User: The target is the IrrE N-terminal-like domain-containing protein from Haladaptatus.

Target sequence: MSQVPNPTGTEITASGVEHLSWIQRAKETGQDRARNIRDKHGTNDPFQIALEGDIEINRDTWDGFDSVQLLGTYSDDVITLYEAQIDRVADTADIDRIVLREAVCSHELAHYLLEQNPPEWRDQYSPIERVLRWLPLRRTSRPSRRSLEECAAHSFATTLVPESVVSFAQQSQ

Starting minibinder: MTKKEAIDELVEEMKEAFEEFVEENGLEGEPLAIAGSGRAKYYDEEDDREKDVYLTVVFILKPKQ

Co-folded model of the target and the binder:
Amino acid sequence: MSQVPNPTGTEITASGVEHLSWIQRAKETGQDRARNIRDKHGTNDPFQIALEGDIEINRDTWDGFDSVQLLGTYSDDVITLYEAQIDRVADTADIDRIVLREAVCSHELAHYLLEQNPPEWRDQYSPIERVLRWLPLRRTSRPSRRSLEECAAHSFATTLVPESVVSFAQQSQ
Amino acid sequence: MTKKEAIDELVEEMKEAFEEFVEENGLEGEPLAIAGSGRAKYYDEEDDREKDVYLTVVFILKPKQ
């Protein structure tokens, strides 16, 4: 499945320059946090990092639709992985199951780390404008704070686990 | 709103948004798998406060036959 392309422009207004700057900051945050946590723990294995950080990883089931698979959640210092859904997506998209699990775990781990040490750009956006900004098909909107948070989490996961679902997760943005 | 309810509601909202996009762009019948993520708020009765839950989903329009 091809990725939905990000908007590209040949000319950037002052507003467009600020937009790219926020996206770049979010990406750099994710990269820096992934490098720091890898160096701190001496591993890029997100499951080992979570274990050493006393971050709980649960496994659960979710009764969803065939068209929608919930892969992971993060809340209250708990990462939850929905293994049956992960397996189903891996089969459907022809992705290595181990790589997909690591990518999902890394993505949720990034949210934990961002909550522990919020970057300065996180507090500048309202938390209420939500769901539609996270869909990969929004081409022209200014990034919301949540888009930036997901951009950082995506960058974290691609830096920590370089192979994987990176292209797949980026399509959601 | 409980955590489970917040997750289910957000997933449904994301599903509806994706389905609307497919219809608006004439993509029915395409084999699509596309990731989405988001954040919802829920009320935690034990801690008596509002909390966040982050989630990651994949929308599969049609698996190949």

Reply: All structures and outcomes here are computed rather than measured, with each change judged from its predicted interface.

User: Does changing the binder's tyrosine 42 to leucine, tyrosine 54 to arginine and valine 58 to isoleucine retain, exceed or fall short of the starting design's binding?

Reply: Predicted binding falls far short. Originally, binder Tyr42 hydrogen-bonds to target Ser75, while Tyr54 and Val58, on the binder's second strand, pair with the target's backbone and lie against its Tyr74, His111, Leu71 and Val89. The mutant cannot be placed reliably, so no single substitution takes the blame.

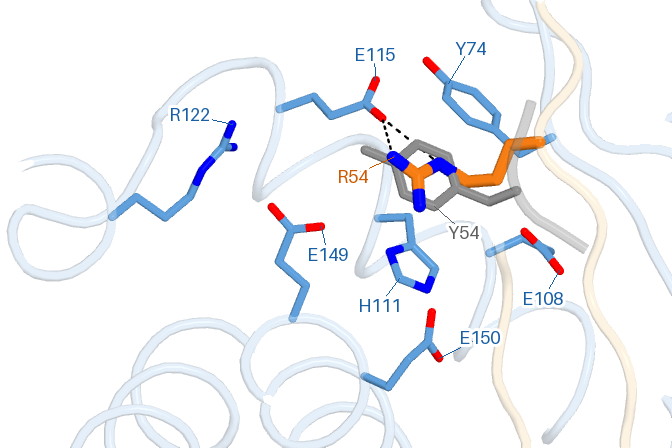
Tyrosine 54 to arginine, old side chain gray and new orange, with target residues including Tyr74 and His111 in blue. Throughout, dashed lines are the polar contacts of just the one model drawn; some don't hold up in repeat predictions, and the text doesn't count them.

User: Where does glutamate 12 to glutamine, lysine 51 to asparagine and tyrosine 54 to methionine land relative to the running best?

Reply: Below it in predicted binding, so the starting design stays. The binder shifts, and its position 51 trades a salt bridge with target Asp76 for a hydrogen bond. Methionine still meets target Tyr74 and His111, and glutamine, like glutamate, only grazes target Phe65. The lost charge pair or aromatic ring may be responsible.

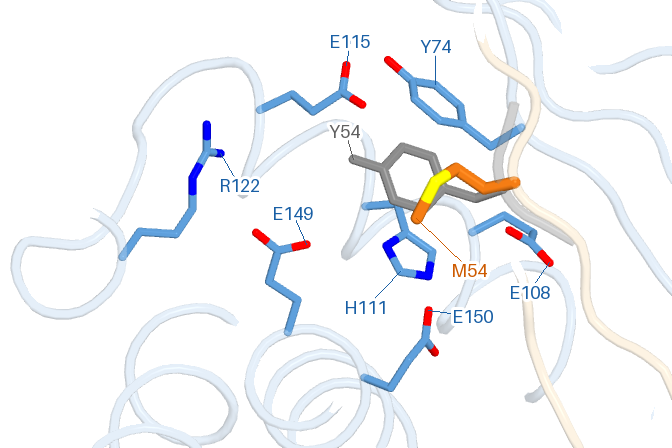
Tyrosine 54 to methionine, near target Tyr74 and His111.

User: Does valine 11 to leucine with glutamate 12 to leucine give the target a stronger partner?

Reply: Yes, a stronger predicted partner, and the new running best. On the binder's helix, Val11 touched target Trp62 and Val68; in a shifted pose, its replacement reaches target Trp62, Phe65 and Leu70. Binder Leu12 settles against that phenylalanine, and more of the helix meets the tryptophan. Fuller coverage of this hydrophobic patch probably helps.

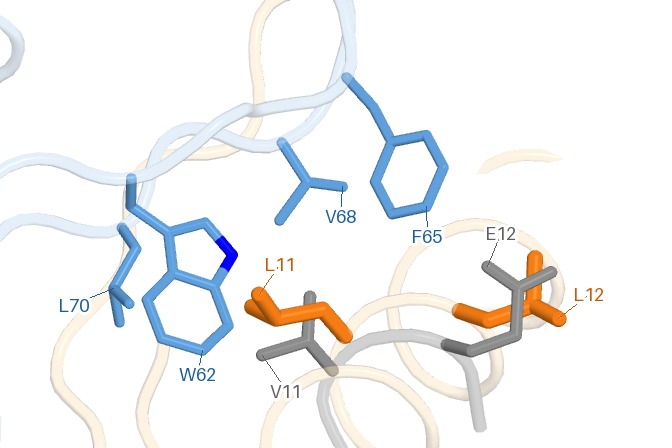
Valine 11 to leucine and glutamate 12 to leucine, with target Trp62, Phe65, Val68 and Leu70.

User: Is aspartate 8 to leucine with glutamate 19 to lysine a help, a hindrance or neither?

Reply: A predicted hindrance. Binder Leu8 adds contact with target Phe65 but gives up a hydrogen bond to target Trp62, and binder Lys19 finds no lasting partner. The helix's Lys4, Ile7 and Lys15 also lose contacts, suggesting it sits less well.

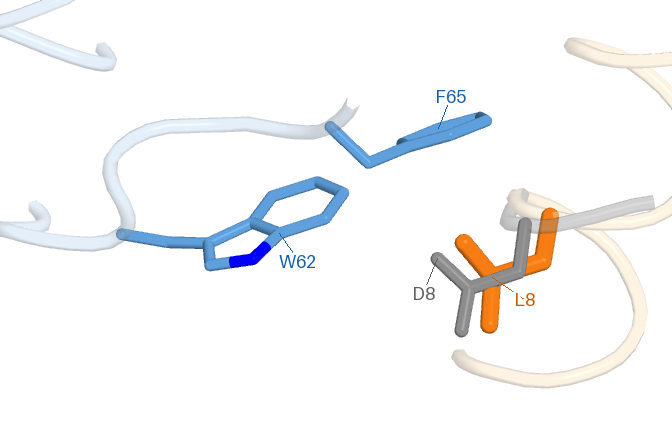
Aspartate 8 to leucine, beside target Trp62 and Phe65.

User: Give a verdict on alanine 35 to methionine, arginine 39 to aspartate and tyrosine 42 to leucine: tighter, looser or the same?

Reply: Much looser, as modelled. The binder's first strand loses hydrogen bonds from position 35 to target Ala169 and from position 42 to target Ser75. Binder Asp39 gains a salt bridge to target Arg146 but approaches target Glu150, so reversing the charge may just exchange one repulsion for another.

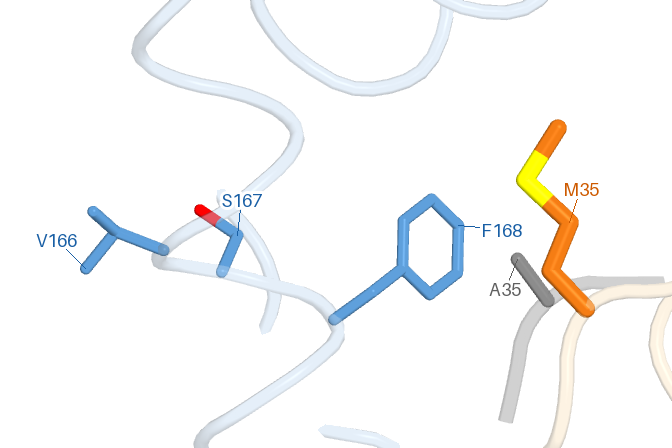
Alanine 35 to methionine, near target Val166, Ser167 and Phe168.

User: Does aspartate 8 to asparagine, alanine 35 to proline and lysine 41 to proline retain, exceed or fall short of the running best's binding?

Reply: It is predicted to exceed it, and all three substitutions carry forward. Binder Pro35 stays against target Phe168, though proline cannot donate a backbone hydrogen bond and the one to target Ala169 disappears. Binder Asn8 only brushes the aromatic patch, Pro41 has no stable contact, and Thr56 now reaches target Val104. These contacts do not readily explain the gain.

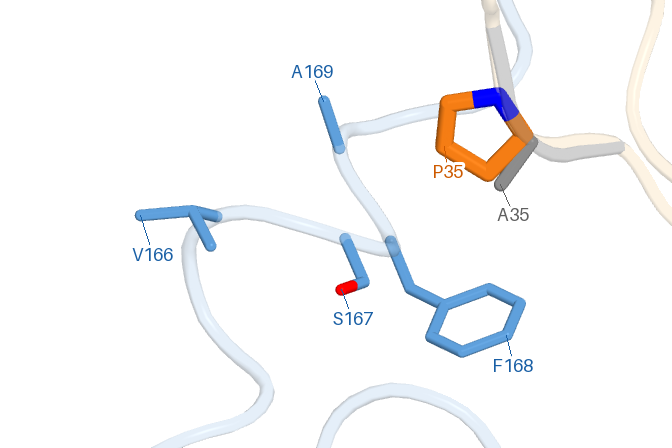
Alanine 35 to proline, beside target Phe168 and Ala169.

User: Where does glutamate 9 to alanine with aspartate 52 to glutamate land?

Reply: On par in predicted binding, so neither is kept. Binder position 9 makes no consistent contact either way, and both acids at position 52 merely skim target Tyr74 and Ser75.

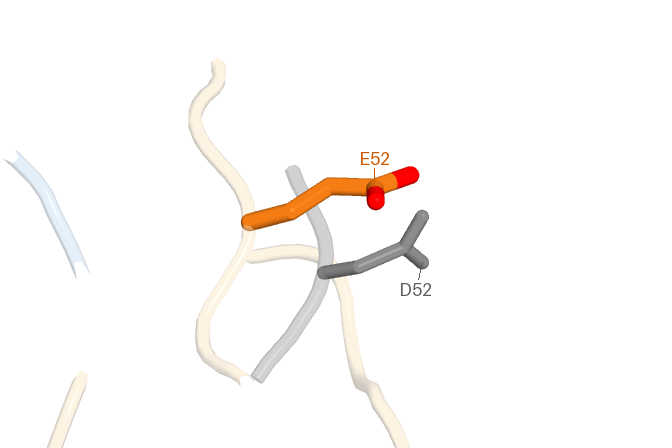
Aspartate 52 to glutamate, with no target residue close enough to draw.

User: Does leucine 11 to alanine with phenylalanine 18 to leucine make a stronger partner?

Reply: No, a weaker one is predicted. Binder Ala11 still meets target Trp62 and Phe65 but no longer reaches target Leu70, and binder position 18 loses target Ser67. The smaller side chains probably leave the helix less snug.

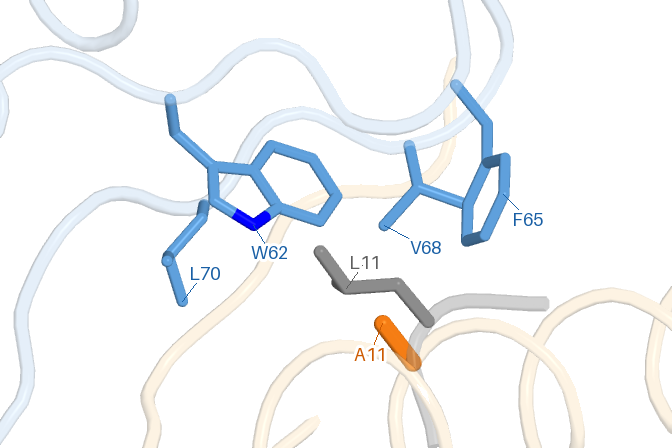
Leucine 11 to alanine, with target Trp62, Phe65 and Leu70.

User: Is lysine 3 to methionine, aspartate 52 to glutamate and leucine 55 to isoleucine a help, a hindrance or neither?

Reply: Neither, by prediction, and the running best stands. Binder Ile55 keeps leucine's contacts with target Leu70 and Thr73, as suits a similar hydrophobic side chain. Binder position 3 remains peripheral, and Glu52 adds a backbone hydrogen bond to target Ser75 without evident benefit.

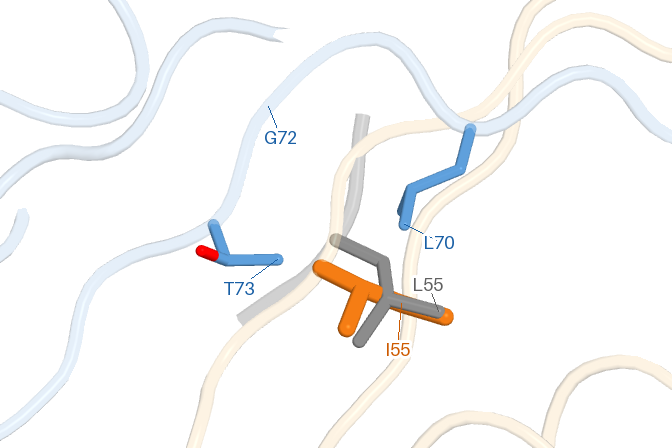
Leucine 55 to isoleucine, beside target Leu70, Gly72 and Thr73.

User: Tyrosine 54 to methionine with valine 58 to asparagine: tighter, looser or the same?

Reply: Far looser in the prediction, with no dependable bound arrangement. Methionine lacks the ring that lay against target Tyr74 and His111 and the hydroxyl suited to bonding with target Glu149. Asparagine puts a polar amide where valine met target Leu71 and Val89. Both could contribute.

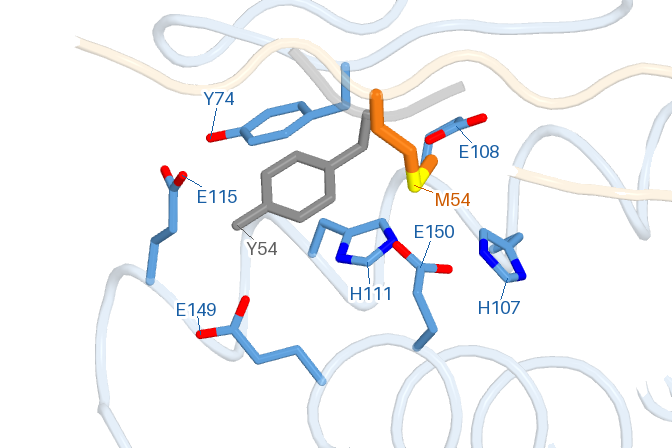
Tyrosine 54 to methionine, laid onto the earlier design's pose, near target Tyr74, His111 and Glu149.

User: Does proline 35 to glycine with valine 57 to glutamine retain, exceed or fall short of the running best's binding?

Reply: It falls far short in modelled binding. The binder moves, its Gly35 loses target Phe168, and its Gln57 keeps target Val68 but loses Leu70. A more flexible backbone and a polar group on a hydrophobic surface are both plausible costs.

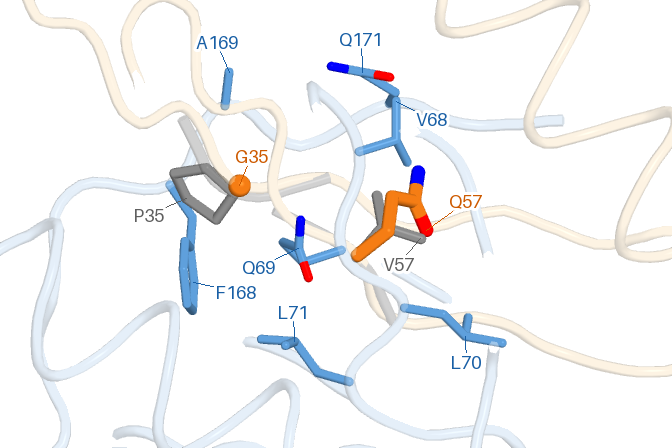
Valine 57 to glutamine and proline 35 to glycine, with target Val68, Leu70, Phe168 and Gln171.

User: Where does alanine 33 to valine, tyrosine 54 to phenylalanine and leucine 55 to serine land?

Reply: Below the running best, as predicted. In an altered pose, binder Val33 gains contact with target Ala93. Binder Phe54 keeps the ring contacts but loses the hydrogen bond to target Glu149, and the small serine scarcely reaches target Leu70 and Thr73. Either loss might outweigh the gain.

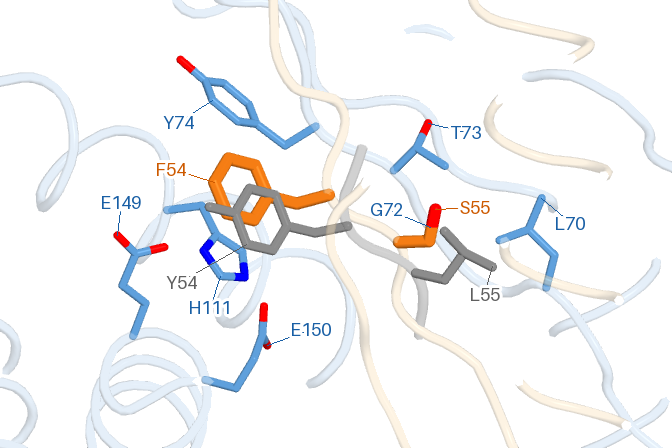
Tyrosine 54 to phenylalanine and leucine 55 to serine, with target Leu70, Thr73, Tyr74 and Glu149.

User: Does leucine 11 to glutamine with isoleucine 60 to methionine make a stronger partner?

Reply: No, a weaker predicted one. The binder shifts, yet its Gln11 keeps leucine's neighbors and hydrogen-bonds to the backbone of target Val68, while its Met60 keeps target Thr92 and adds Gln69 and Val89. Contacts alone do not explain the decline; burying a polar amide may be costly.

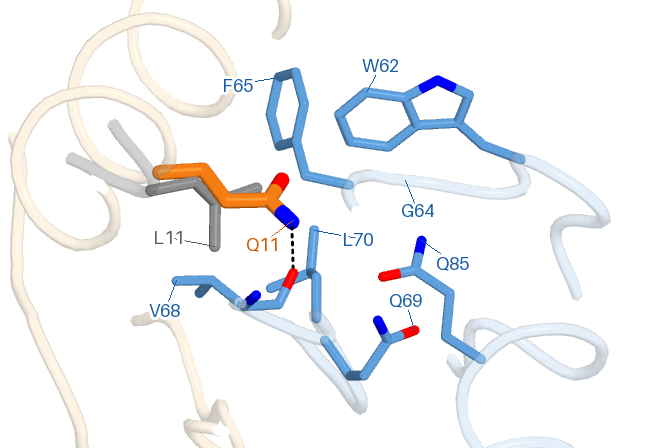
Leucine 11 to glutamine, among target Trp62, Phe65, Val68 and Leu70.

User: Is asparagine 8 to aspartate with leucine 12 to glutamate a help, a hindrance or neither?

Reply: Neither, as computed, so the running best stays. Binder position 8 still only grazes target Trp62, and binder Glu12 rests against target Phe65 as leucine did. Both restore starting residues, suggesting that the earlier gains owe more to binder Leu11 and one or both prolines.

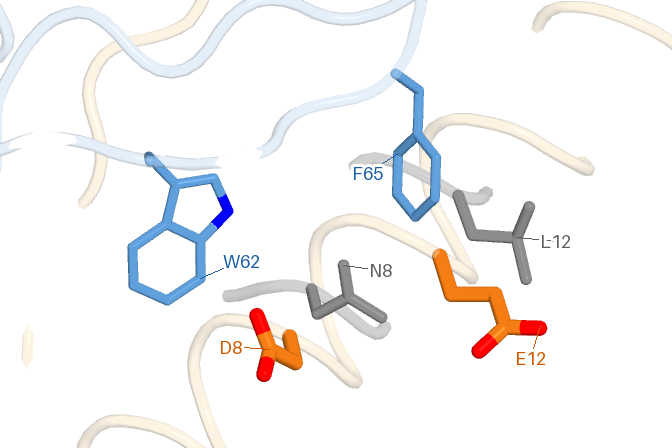
Asparagine 8 to aspartate and leucine 12 to glutamate, beside target Trp62 and Phe65.

User: Lysine 3 to arginine, phenylalanine 21 to tyrosine and serine 37 to lysine: tighter, looser or the same?

Reply: About the same predicted binding, and none is kept. Binder Arg3 gains hydrogen bonds to target Thr73 and Ser75, while binder position 21 stays unengaged. Binder Lys37 lies against target His107 and Glu150 but loses serine's hydrogen bond to the latter. The effects may be small or may cancel.

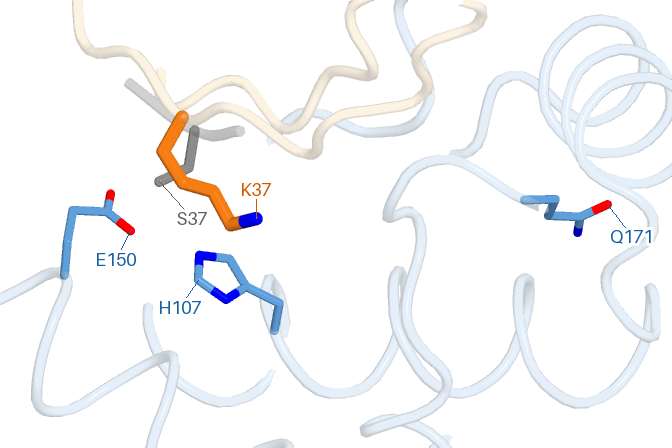
Serine 37 to lysine, near target His107, Glu150 and Gln171.

User: Does lysine 3 to glutamate, threonine 56 to aspartate and phenylalanine 59 to tyrosine retain, exceed or fall short of the running best's binding?

Reply: It is expected to fall short. Binder Thr56 touched target Val104 and hydrogen-bonded to target Glu108; aspartate keeps the backbone pairing but loses both and sets a negative charge beside that glutamate. Repulsion is a likely cause, since binder position 3 still skims target Ser75 and position 59 still meets target Val68.

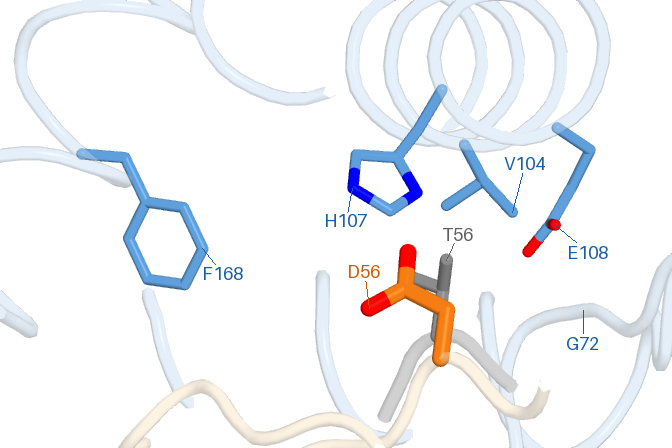
Threonine 56 to aspartate, near target Gly72, Val104 and Glu108.

User: Where does lysine 3 to leucine, aspartate 47 to glutamate and leucine 55 to glutamate land?

Reply: Far below the running best in predicted binding. Binder position 3 stays marginal, and its loop position 47 remains an acid near target Asp76. Binder Glu55 keeps leucine's contacts with target Leu70 and Thr73, so the penalty may come from pressing a charge against a largely nonpolar surface.

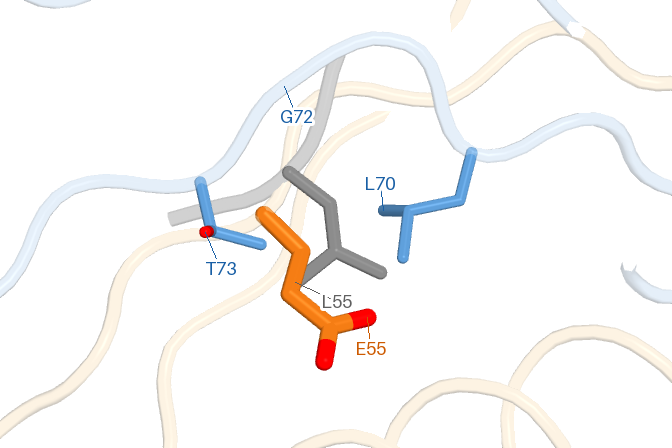
Leucine 55 to glutamate, beside target Leu70, Gly72 and Thr73.

User: Which design is best overall, and what does this target want?

Reply: The best carries aspartate 8 to asparagine, valine 11 to leucine, glutamate 12 to leucine, alanine 35 to proline and lysine 41 to proline. It is predicted to bind far better than the start, with a confidently modelled interface.

Final sequence: MTKKEAINELLLEMKEAFEEFVEENGLEGEPLAIPGSGRAPYYDEEDDREKDVYLTVVFILKPKQ

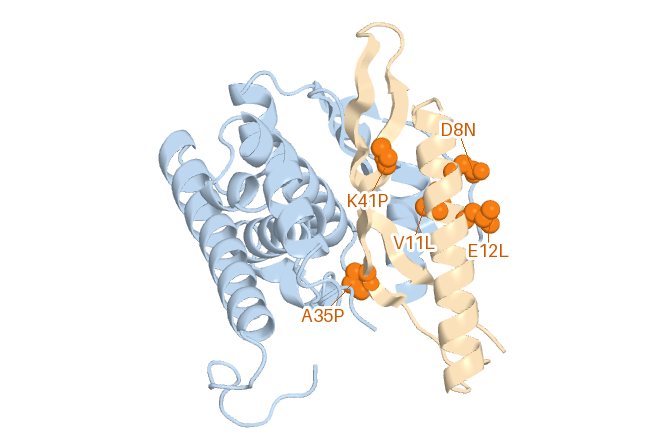
The final complex, target pale blue and binder pale orange, with side chains that differ from the start as orange spheres.

The predictions favor a binder strand that pairs, through positions 54, 56, 58 and 60, with the target's backbone from Ser67 to Tyr74. Along that binder strand, they prefer tyrosine at 54 for target Tyr74, His111 and Glu149, leucine or isoleucine at 55, threonine at 56 beside target Glu108, and hydrophobic side chains at 57, 58 and 60.

Elsewhere on the binder, they favor leucine at 11 against target Trp62, Phe65 and Leu70, proline at 35 against target Phe168, and possibly lysine at 51 opposite target Asp76. Binder positions 9, 12 and 52 appear more tolerant.

They disfavor small or polar side chains at binder positions 11 and 55, acids at 55 and 56, amides at 57 and 58, and glycine at 35. Because every mutant combines substitutions, each of these preferences remains an inference.